# Side-chain substitutions in a nanobody against a SpoVG family protein

The target was a bacterial SpoVG family protein: MTVKVTPNDKNNPPGKLADAELHFADGPLEGLKLIGFGIWERRTGSGRNVTFPARQYSVNGERRSFALLRPIVDAQAQDRIRDLILEAYADYERQVEARP

The starting nanobody, numbered sequentially along its chain, was: QLQLVETGGGLVKPGGSLRLSCVVSGFTLDAYYDAWVRQAPGKELEWVSLISTDGSSIYYADSVKGRFTISTDNAKNTLYLQMSSLKPEDTAVYYCARYALRGYIAEHDWGQGTQVTVSS

Co-folded model of the target and the binder:
Amino acid sequence: MTVKVTPNDKNNPPGKLADAELHFADGPLEGLKLIGFGIWERRTGSGRNVTFPARQYSVNGERRSFALLRPIVDAQAQDRIRDLILEAYADYERQVEARP
Amino acid sequence: QLQLVETGGGLVKPGGSLRLSCVVSGFTLDAYYDAWVRQAPGKELEWVSLISTDGSSIYYADSVKGRFTISTDNAKNTLYLQMSSLKPEDTAVYYCARYALRGYIAEHDWGQGTQVTVSS
């Protein structure tokens, strides 16, 4: 599995640094990708936020949202995907900064 | 529960001005941006302007740059849109929205909208 990063060159919306996709190279998901991840600049402190593809809908007039890639048991399962995406973005940044 | 209520719409002649207000009540963790979005008859939604909740980052759509100004009054929990040099193509329902990054989810909450009509 690899991560494809697409920078948000049009600054739309401001604060979104990039979109990201998960590309699957083997197993039952081979040849497929999961789209809709976002990489966001933090407003305070250091580091970046990652958002997952999500659905939004209304229940009894209240907005509800949930990620499409969810933990079955381990609440930290999403953190591994976040870290993978952030590492891919850091690699992208190093390539851009290494330009002489 | 989050509620957003827009006011200040109405009928105005071309070249005129209006100030929209949006009072935000309720609780929002990790609010990231407040925004104005509009929908003209038969058109898709258009993001008009966004402002970060601390006021440090502002975006305007090219169609309104130089004519509209977004601002906030945190003491009153109110978002504003000052509209100047209004044109018939600015006719739309204007919604305020709050964008939040909650854990791994980006969410928007919307108001009910206020009608702005620009006609001679």

All structures and binding changes described here were computational predictions, not experimental observations.

## CDR1, CDR2 and the middle of CDR3

The first step was Y32E/Y104D. Binder Y32 had packed against target W40 and R43 and hydrogen-bonded to the G15 and E41 backbones. Binder Y104 had paired backbones with target F52, rested against F52, Q78, D79 and R82, and hydrogen-bonded to D79 and R82. With these substitutions, predicted binding went down. No reliable pose emerged, but lost aromatic packing and repulsion from target D79 were plausible causes.

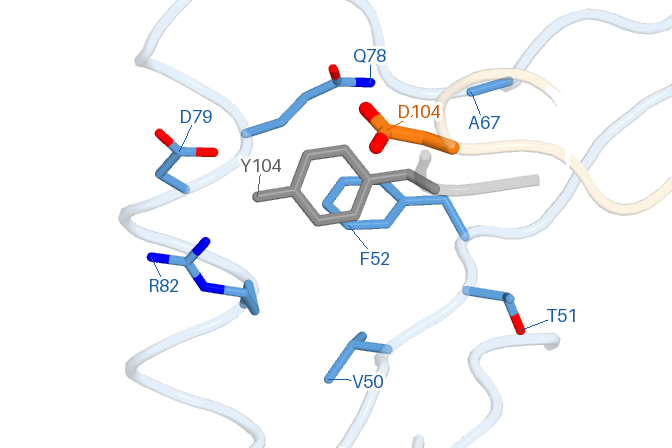
Y104D overlaid on the earlier pose, with the old side chain gray, the new one orange and target residues, including F52, D79 and R82, blue. Here and below, any dashes link polar atoms that lie close in one sampled model; some don't hold up in repeat predictions, and the text doesn't count them.

In L50V/I105D, binder L50 had grazed target P13, while I105 had lain against target S65 and F66. The variant's modelled hold was weaker. Its placement was uncertain, although a carboxylate probably suited the isoleucine's packing site poorly.

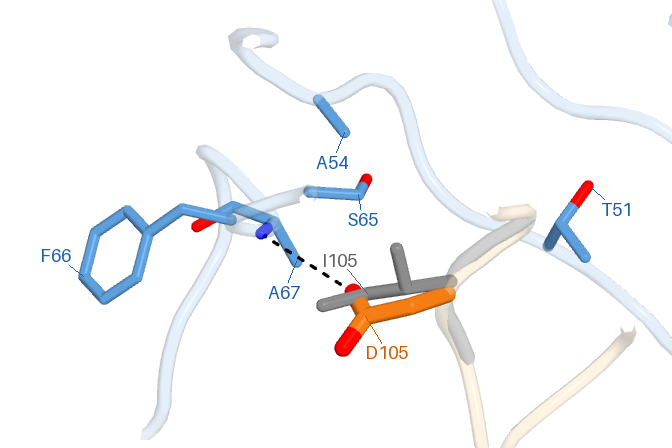
I105D beside target S65 and F66.

Y33W/Y104T altered binder Y33, which touched target P14, and the tyrosine beside target F52. Predicted affinity sank below that of the current lead, still the starting design. Without a dependable structure, added bulk at 33 could not be distinguished from ring loss at 104 as the cause.

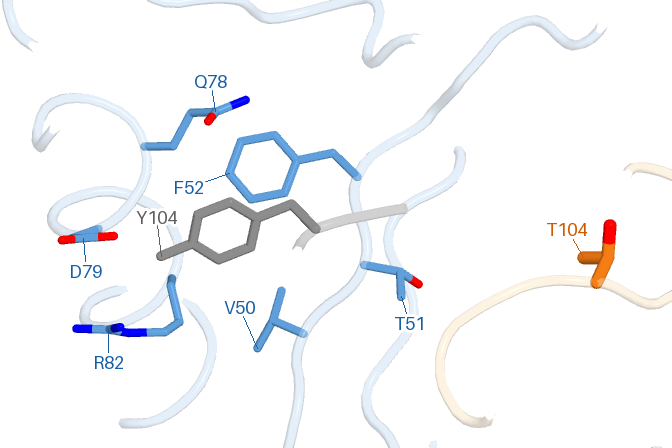
Y104T overlaid on the earlier pose near target F52, Q78 and R82.

L101G/Y104F removed a binder leucine that rested on target W40 and the hydroxyl directed toward target D79 and R82. Its computed binding underperformed the current lead. The arrangement was unresolved, but glycine may have cost packing and loosened CDR3.

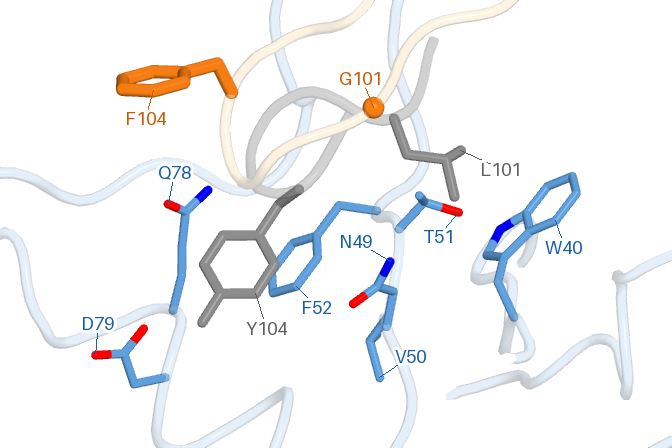
L101G/Y104F overlaid on the earlier pose near target W40, F52 and D79.

Y33S/L101I changed the binder residues touching target P14 and W40, respectively. The swap left a stronger predicted binder, which became the current lead. S33 made no lasting contact, whereas I101 reached target N49 as well as W40. Binder I105 gained target A54, and H108 lost its backbone hydrogen bond to target R63. Isoleucine's branching possibly fitted better, though its effect was not isolated.

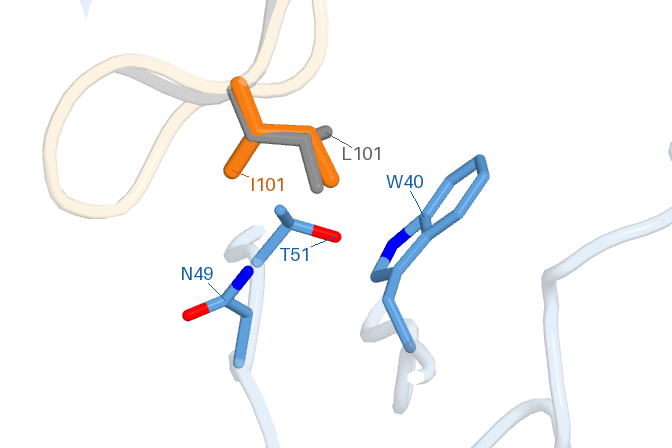
L101I beside target W40, N49 and T51.

The next step, T53E/Y104K, replaced a threonine that skimmed target R43 and the tyrosine spanning target F52 and the Q78–R82 helix. The complex was predicted to be far less stable, and the binder shifted. E53 found no steady partner. K104 kept the backbone pairing, touched target F52 and Q78 and formed a salt bridge with D79, but lost R82. Charge pairing apparently could not replace the ring.

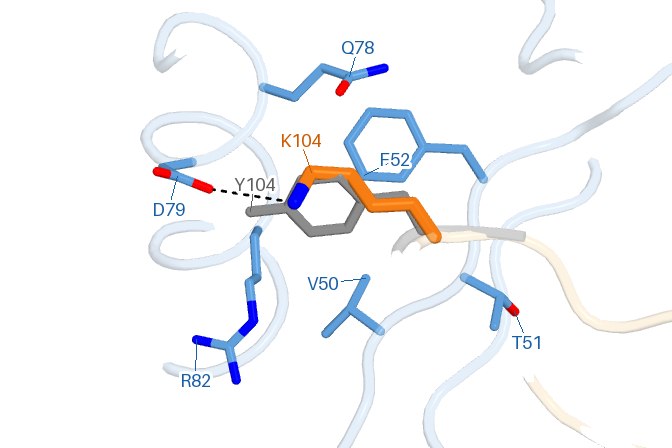
Y104K among target F52, Q78, D79 and R82.

I101Y/Y104W enlarged the binder residue on target W40 and N49 and the one beside target F52. With both applied, computed binding fell steeply. No trustworthy pose was obtained; either larger ring might have crowded its site.

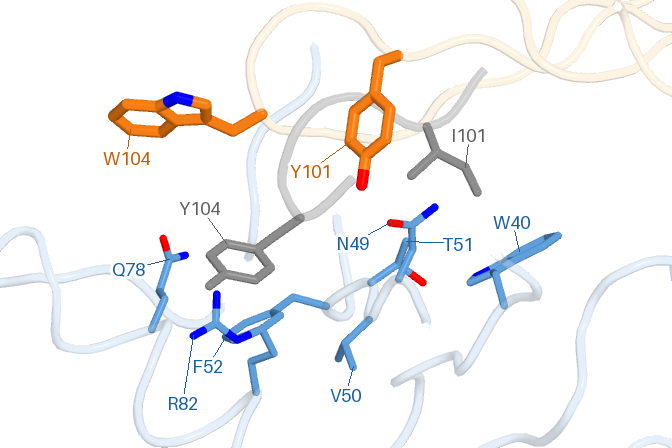
I101Y/Y104W overlaid on the earlier pose near target W40, N49 and F52.

## CDR3 and the surface from target F52 to R63

Before T53S/H108F/D109Y, binder T53 had brushed target R43, H108 had brushed target Q56 and R63, and D109 had formed a salt bridge with R63. The variant's predicted grip was weaker. S53 remained marginal, F108 made a backbone hydrogen bond to target R63, and Y109 scarcely reached it. Binder I105 exchanged target A54 for A67. The salt bridge had perhaps been lost without compensating packing.

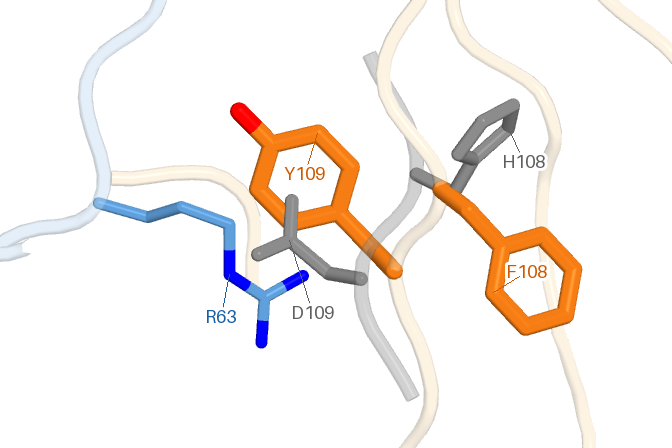
H108F/D109Y beside target R63.

Y104F/A106Y removed the hydroxyl facing the target helix and enlarged an alanine seated on target W40 and T51. Expected affinity dropped far below the current lead's, and the binder could not be placed reliably. Crowding at 106 was plausible, but Y104F, never tested alone, may have contributed.

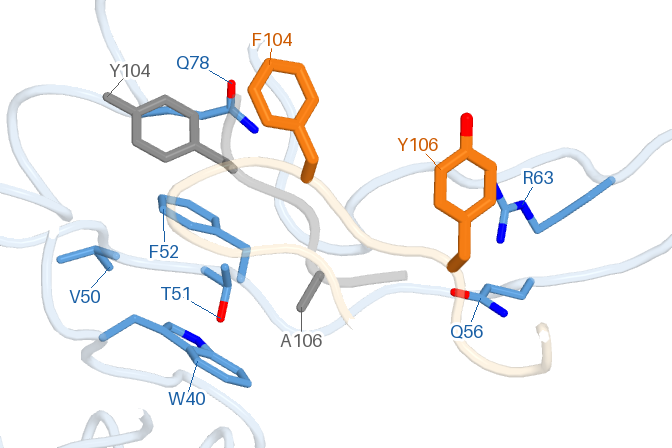
Y104F/A106Y overlaid on the earlier pose near target W40, T51 and F52.

S33Y/H108F involved a serine without steady contacts and the histidine at the edge of target Q56 and R63. Its modelled binding outperformed the current lead, and both substitutions were kept. Y33 now packed against target R43, while F108 met P13 and W40 and bonded to R63 through its backbone. Binder Y99 gained a hydrogen bond to the target P14 backbone, and Y32 released target W40, E41 and R43. The nonpolar packing of F108, absent in its earlier appearance, may have helped.

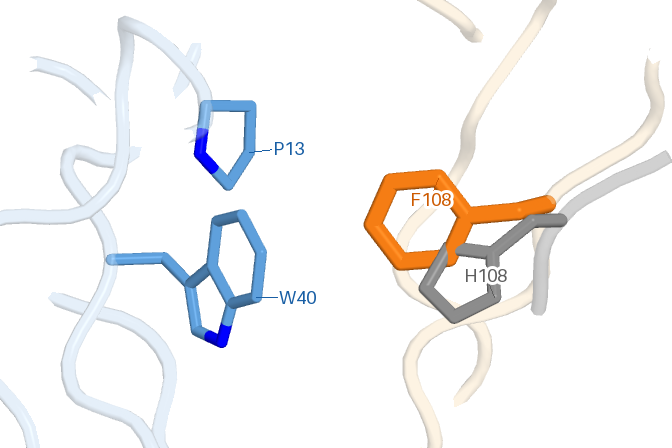
H108F beside target P13 and W40.

In I101L/Y104R, the isoleucine had covered target W40, N49 and T51, and the tyrosine had bonded to target D79 and R82. The exchange left a much weaker predicted binder with no credible pose. As with lysine, a flexible cation near target R82 was a likely liability.

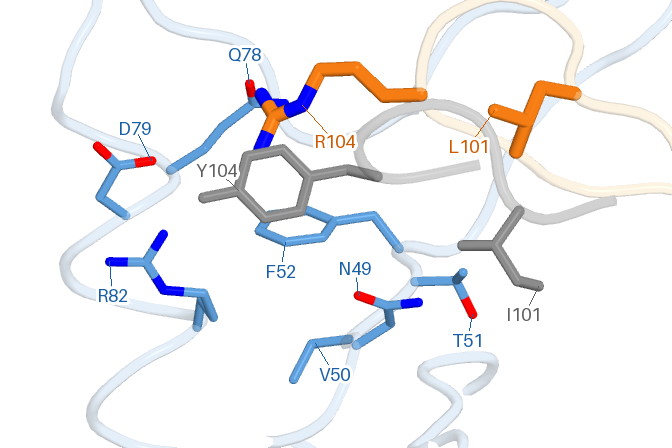
I101L/Y104R overlaid on the earlier pose near target N49, F52 and R82.

T53S/Y104H again changed the threonine bordering target R43 and the tyrosine against the target helix. The modelled complex was about as stable as before, and the current lead stood. S53 had no steady contact. H104 retained the backbone pairing and packing with target F52 and Q78 but lost D79 and R82, suggesting that a flat, polar ring mattered more than those particular hydrogen bonds.

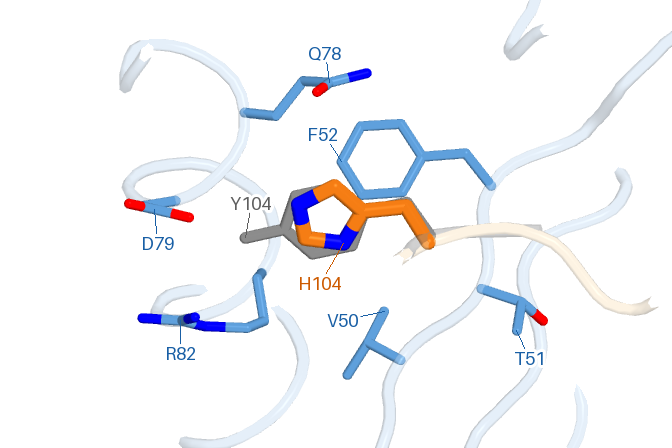
Y104H among target F52, Q78, D79 and R82.

T53P/I101L/D109Y replaced that same threonine, the isoleucine on target W40, N49 and T51, and the aspartate paired with target R63. Predicted binding went up, and all three were carried forward. P53 made no steady contact and L101 kept only target W40, but Y109 now lay against R63. Aromatic packing on arginine may have outweighed the losses, although proline could also have stiffened CDR2.

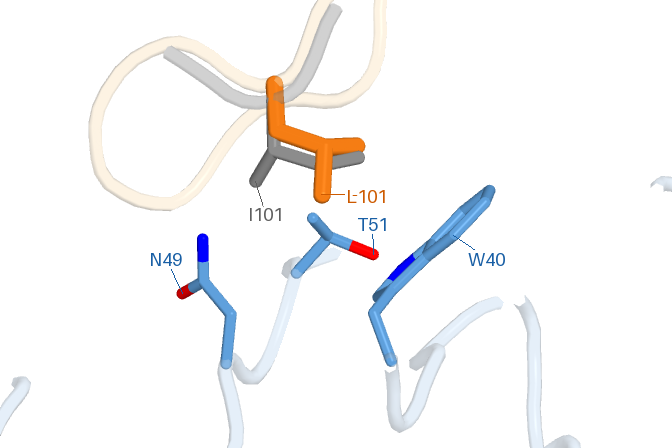
I101L beside target W40, N49 and T51.

In R102S/I105T/E107D, binder R102 had lacked a steady partner, I105 had covered target A54, S65 and F66, and E107 had touched S65. The computed hold was far weaker. S102 stayed unengaged, T105 met target S65 and A67, and D107 hydrogen-bonded to S65. Binder F27 gained target E62, but A106 left target W40 and T51. New polar bonds seemingly failed to repay lost nonpolar packing.

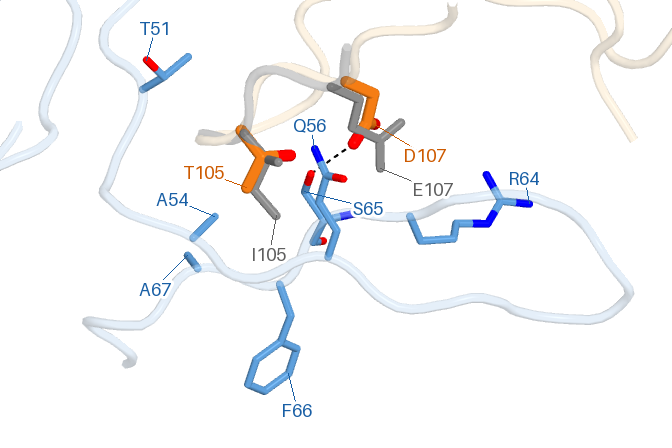
I105T/E107D near target A54, S65, F66 and A67.

A31D/L101I changed an alanine with no regular contact and the leucine on target W40. Predicted affinity rose above the current lead's, and the variant took its place. D31 made no persistent contact, while I101 regained target N49 and T51 alongside W40. This broader packing was the likelier cause, though a longer-range electrostatic effect of D31 remained possible.

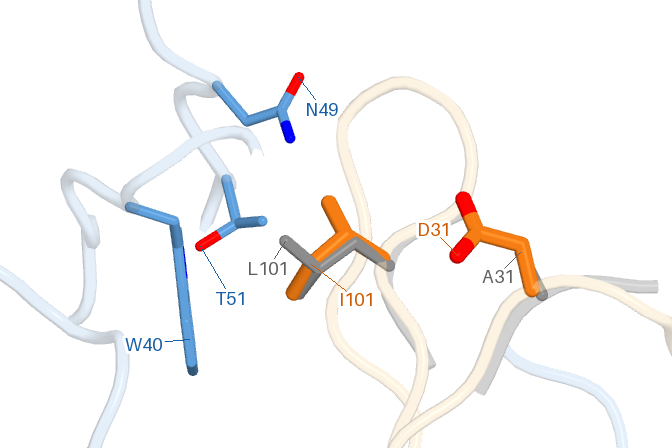
A31D/L101I, shown with target W40, N49 and T51.

## CDR2, CDR3 and the target loops at P14 and R43

Before L50D/I101L/E107D, binder L50 had rested on target P14, I101 on target W40, N49 and T51, and E107 lightly on target S65. Modelled binding fell short of the current lead. D50 kept P14 and formed a salt bridge with target R43, L101 kept only W40, and D107 hydrogen-bonded to S65. Binder Y99 traded target P14 and W40 for R43, and W47 lost its bond to target N12. These losses apparently outweighed the gains, which also included binder G103 and I105 reaching target N49 and A67, respectively.

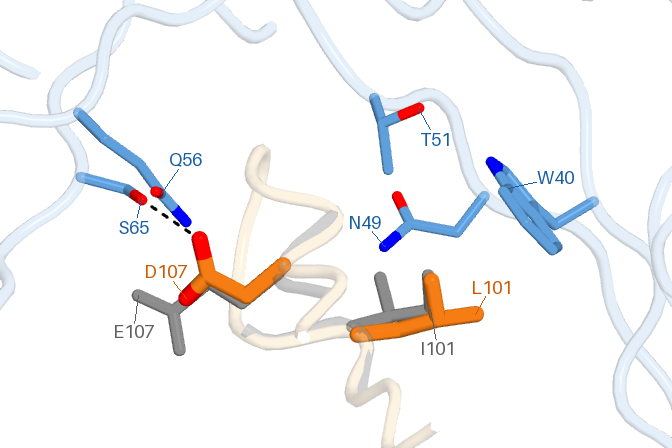
I101L/E107D near target W40, N49, T51 and S65.

D54W/Y59T replaced the aspartate salt-bridged to target R43 and the tyrosine lying on target N11 and P14. The swap produced a far weaker predicted binder. W54 found no stable partner and T59 only grazed P14, although binder I105 gained target A67. Losing the charge pair, the aromatic cover or both probably explained the decline.

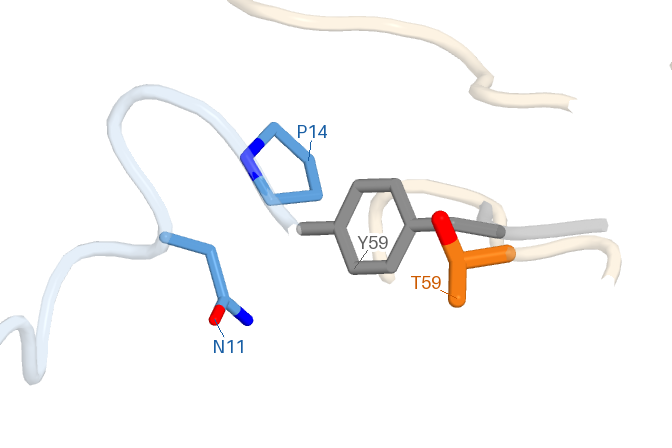
Y59T beside target N11 and P14.

L50D/I105S altered the aliphatic side chains on target P14 and on target A54, S65 and F66. The resulting complex was expected to be much less stable. D50 again touched P14 and paired with target R43, S105 hydrogen-bonded to S65, and binder Y104 gained a bond to the target D79 backbone. Like the aspartate and threonine variants, this suggested that position 105 needed nonpolar bulk.

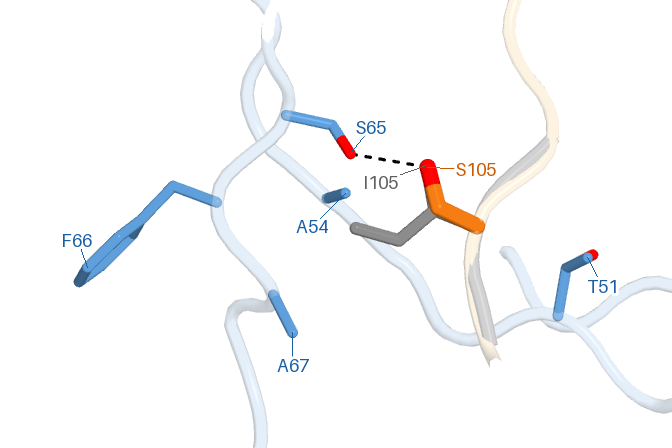
I105S near target A54, S65 and F66.

In L50I/Y99F, the leucine had touched target P14, while the tyrosine had packed against target P13 and W40 and hydrogen-bonded to the P14 backbone. With these applied, computed binding went down sharply. I50 still met P14, but F99 retained only W40. The hydroxyl may have held the ring against the target loop, though altered branching at 50 could not be excluded.

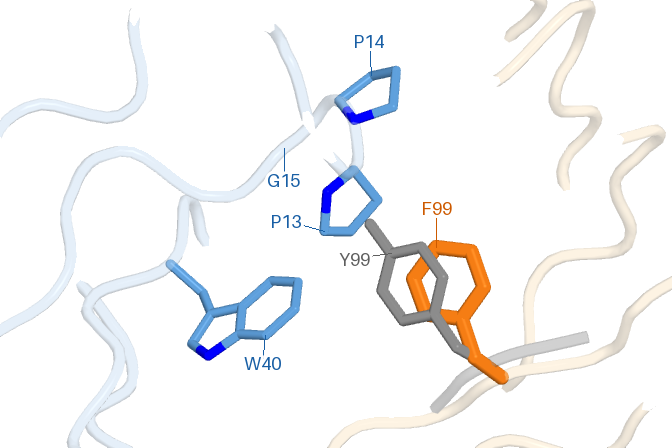
Y99F among target P13, P14, G15 and W40.

## The interface as a whole

The best design carried A31D/T53P/L101I/H108F/D109Y and was predicted to bind far better than the start, with a confidently modelled interface: QLQLVETGGGLVKPGGSLRLSCVVSGFTLDDYYDAWVRQAPGKELEWVSLISPDGSSIYYADSVKGRFTISTDNAKNTLYLQMSSLKPEDTAVYYCARYAIRGYIAEFYWGQGTQVTVSS

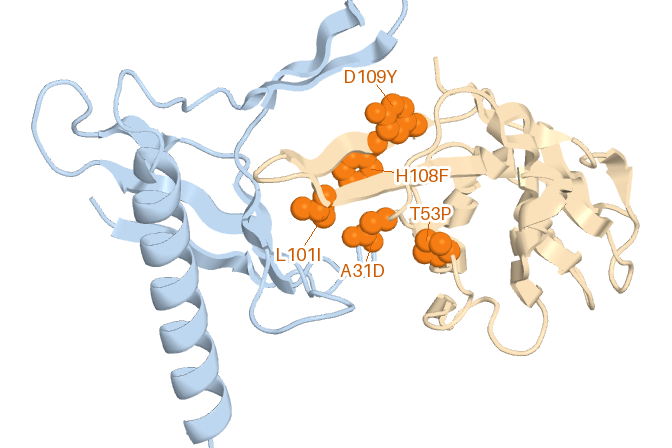
The final complex, with the target pale blue, the binder pale orange and side chains differing from the start as orange spheres.

The predictions favored a binder whose CDR3 packed closely along the target strands, although every preference was inferred from combined substitutions. Binder position 104 suited a polar ring, tyrosine or histidine, against target F52 and Q78. Isoleucine suited 105, on target A54, S65 and F66, and gave broader packing than leucine at 101, while 106 appeared best left small. Phenylalanine at 108 and tyrosine at 109 were favored when they could pack against target P13 and W40, and R63, respectively. Binder W47, L50, Y59 and Y99, with its hydroxyl, enclosed the target N11–P14 loop, and binder Y33, S52 and the acidic D54 engaged target R43.

The predictions disfavored charged, small or oversized residues at binder position 104, polar residues at 105, and glycine or tyrosine at 101. More generally, they disfavored giving up nonpolar packing for an additional salt bridge or hydrogen bond.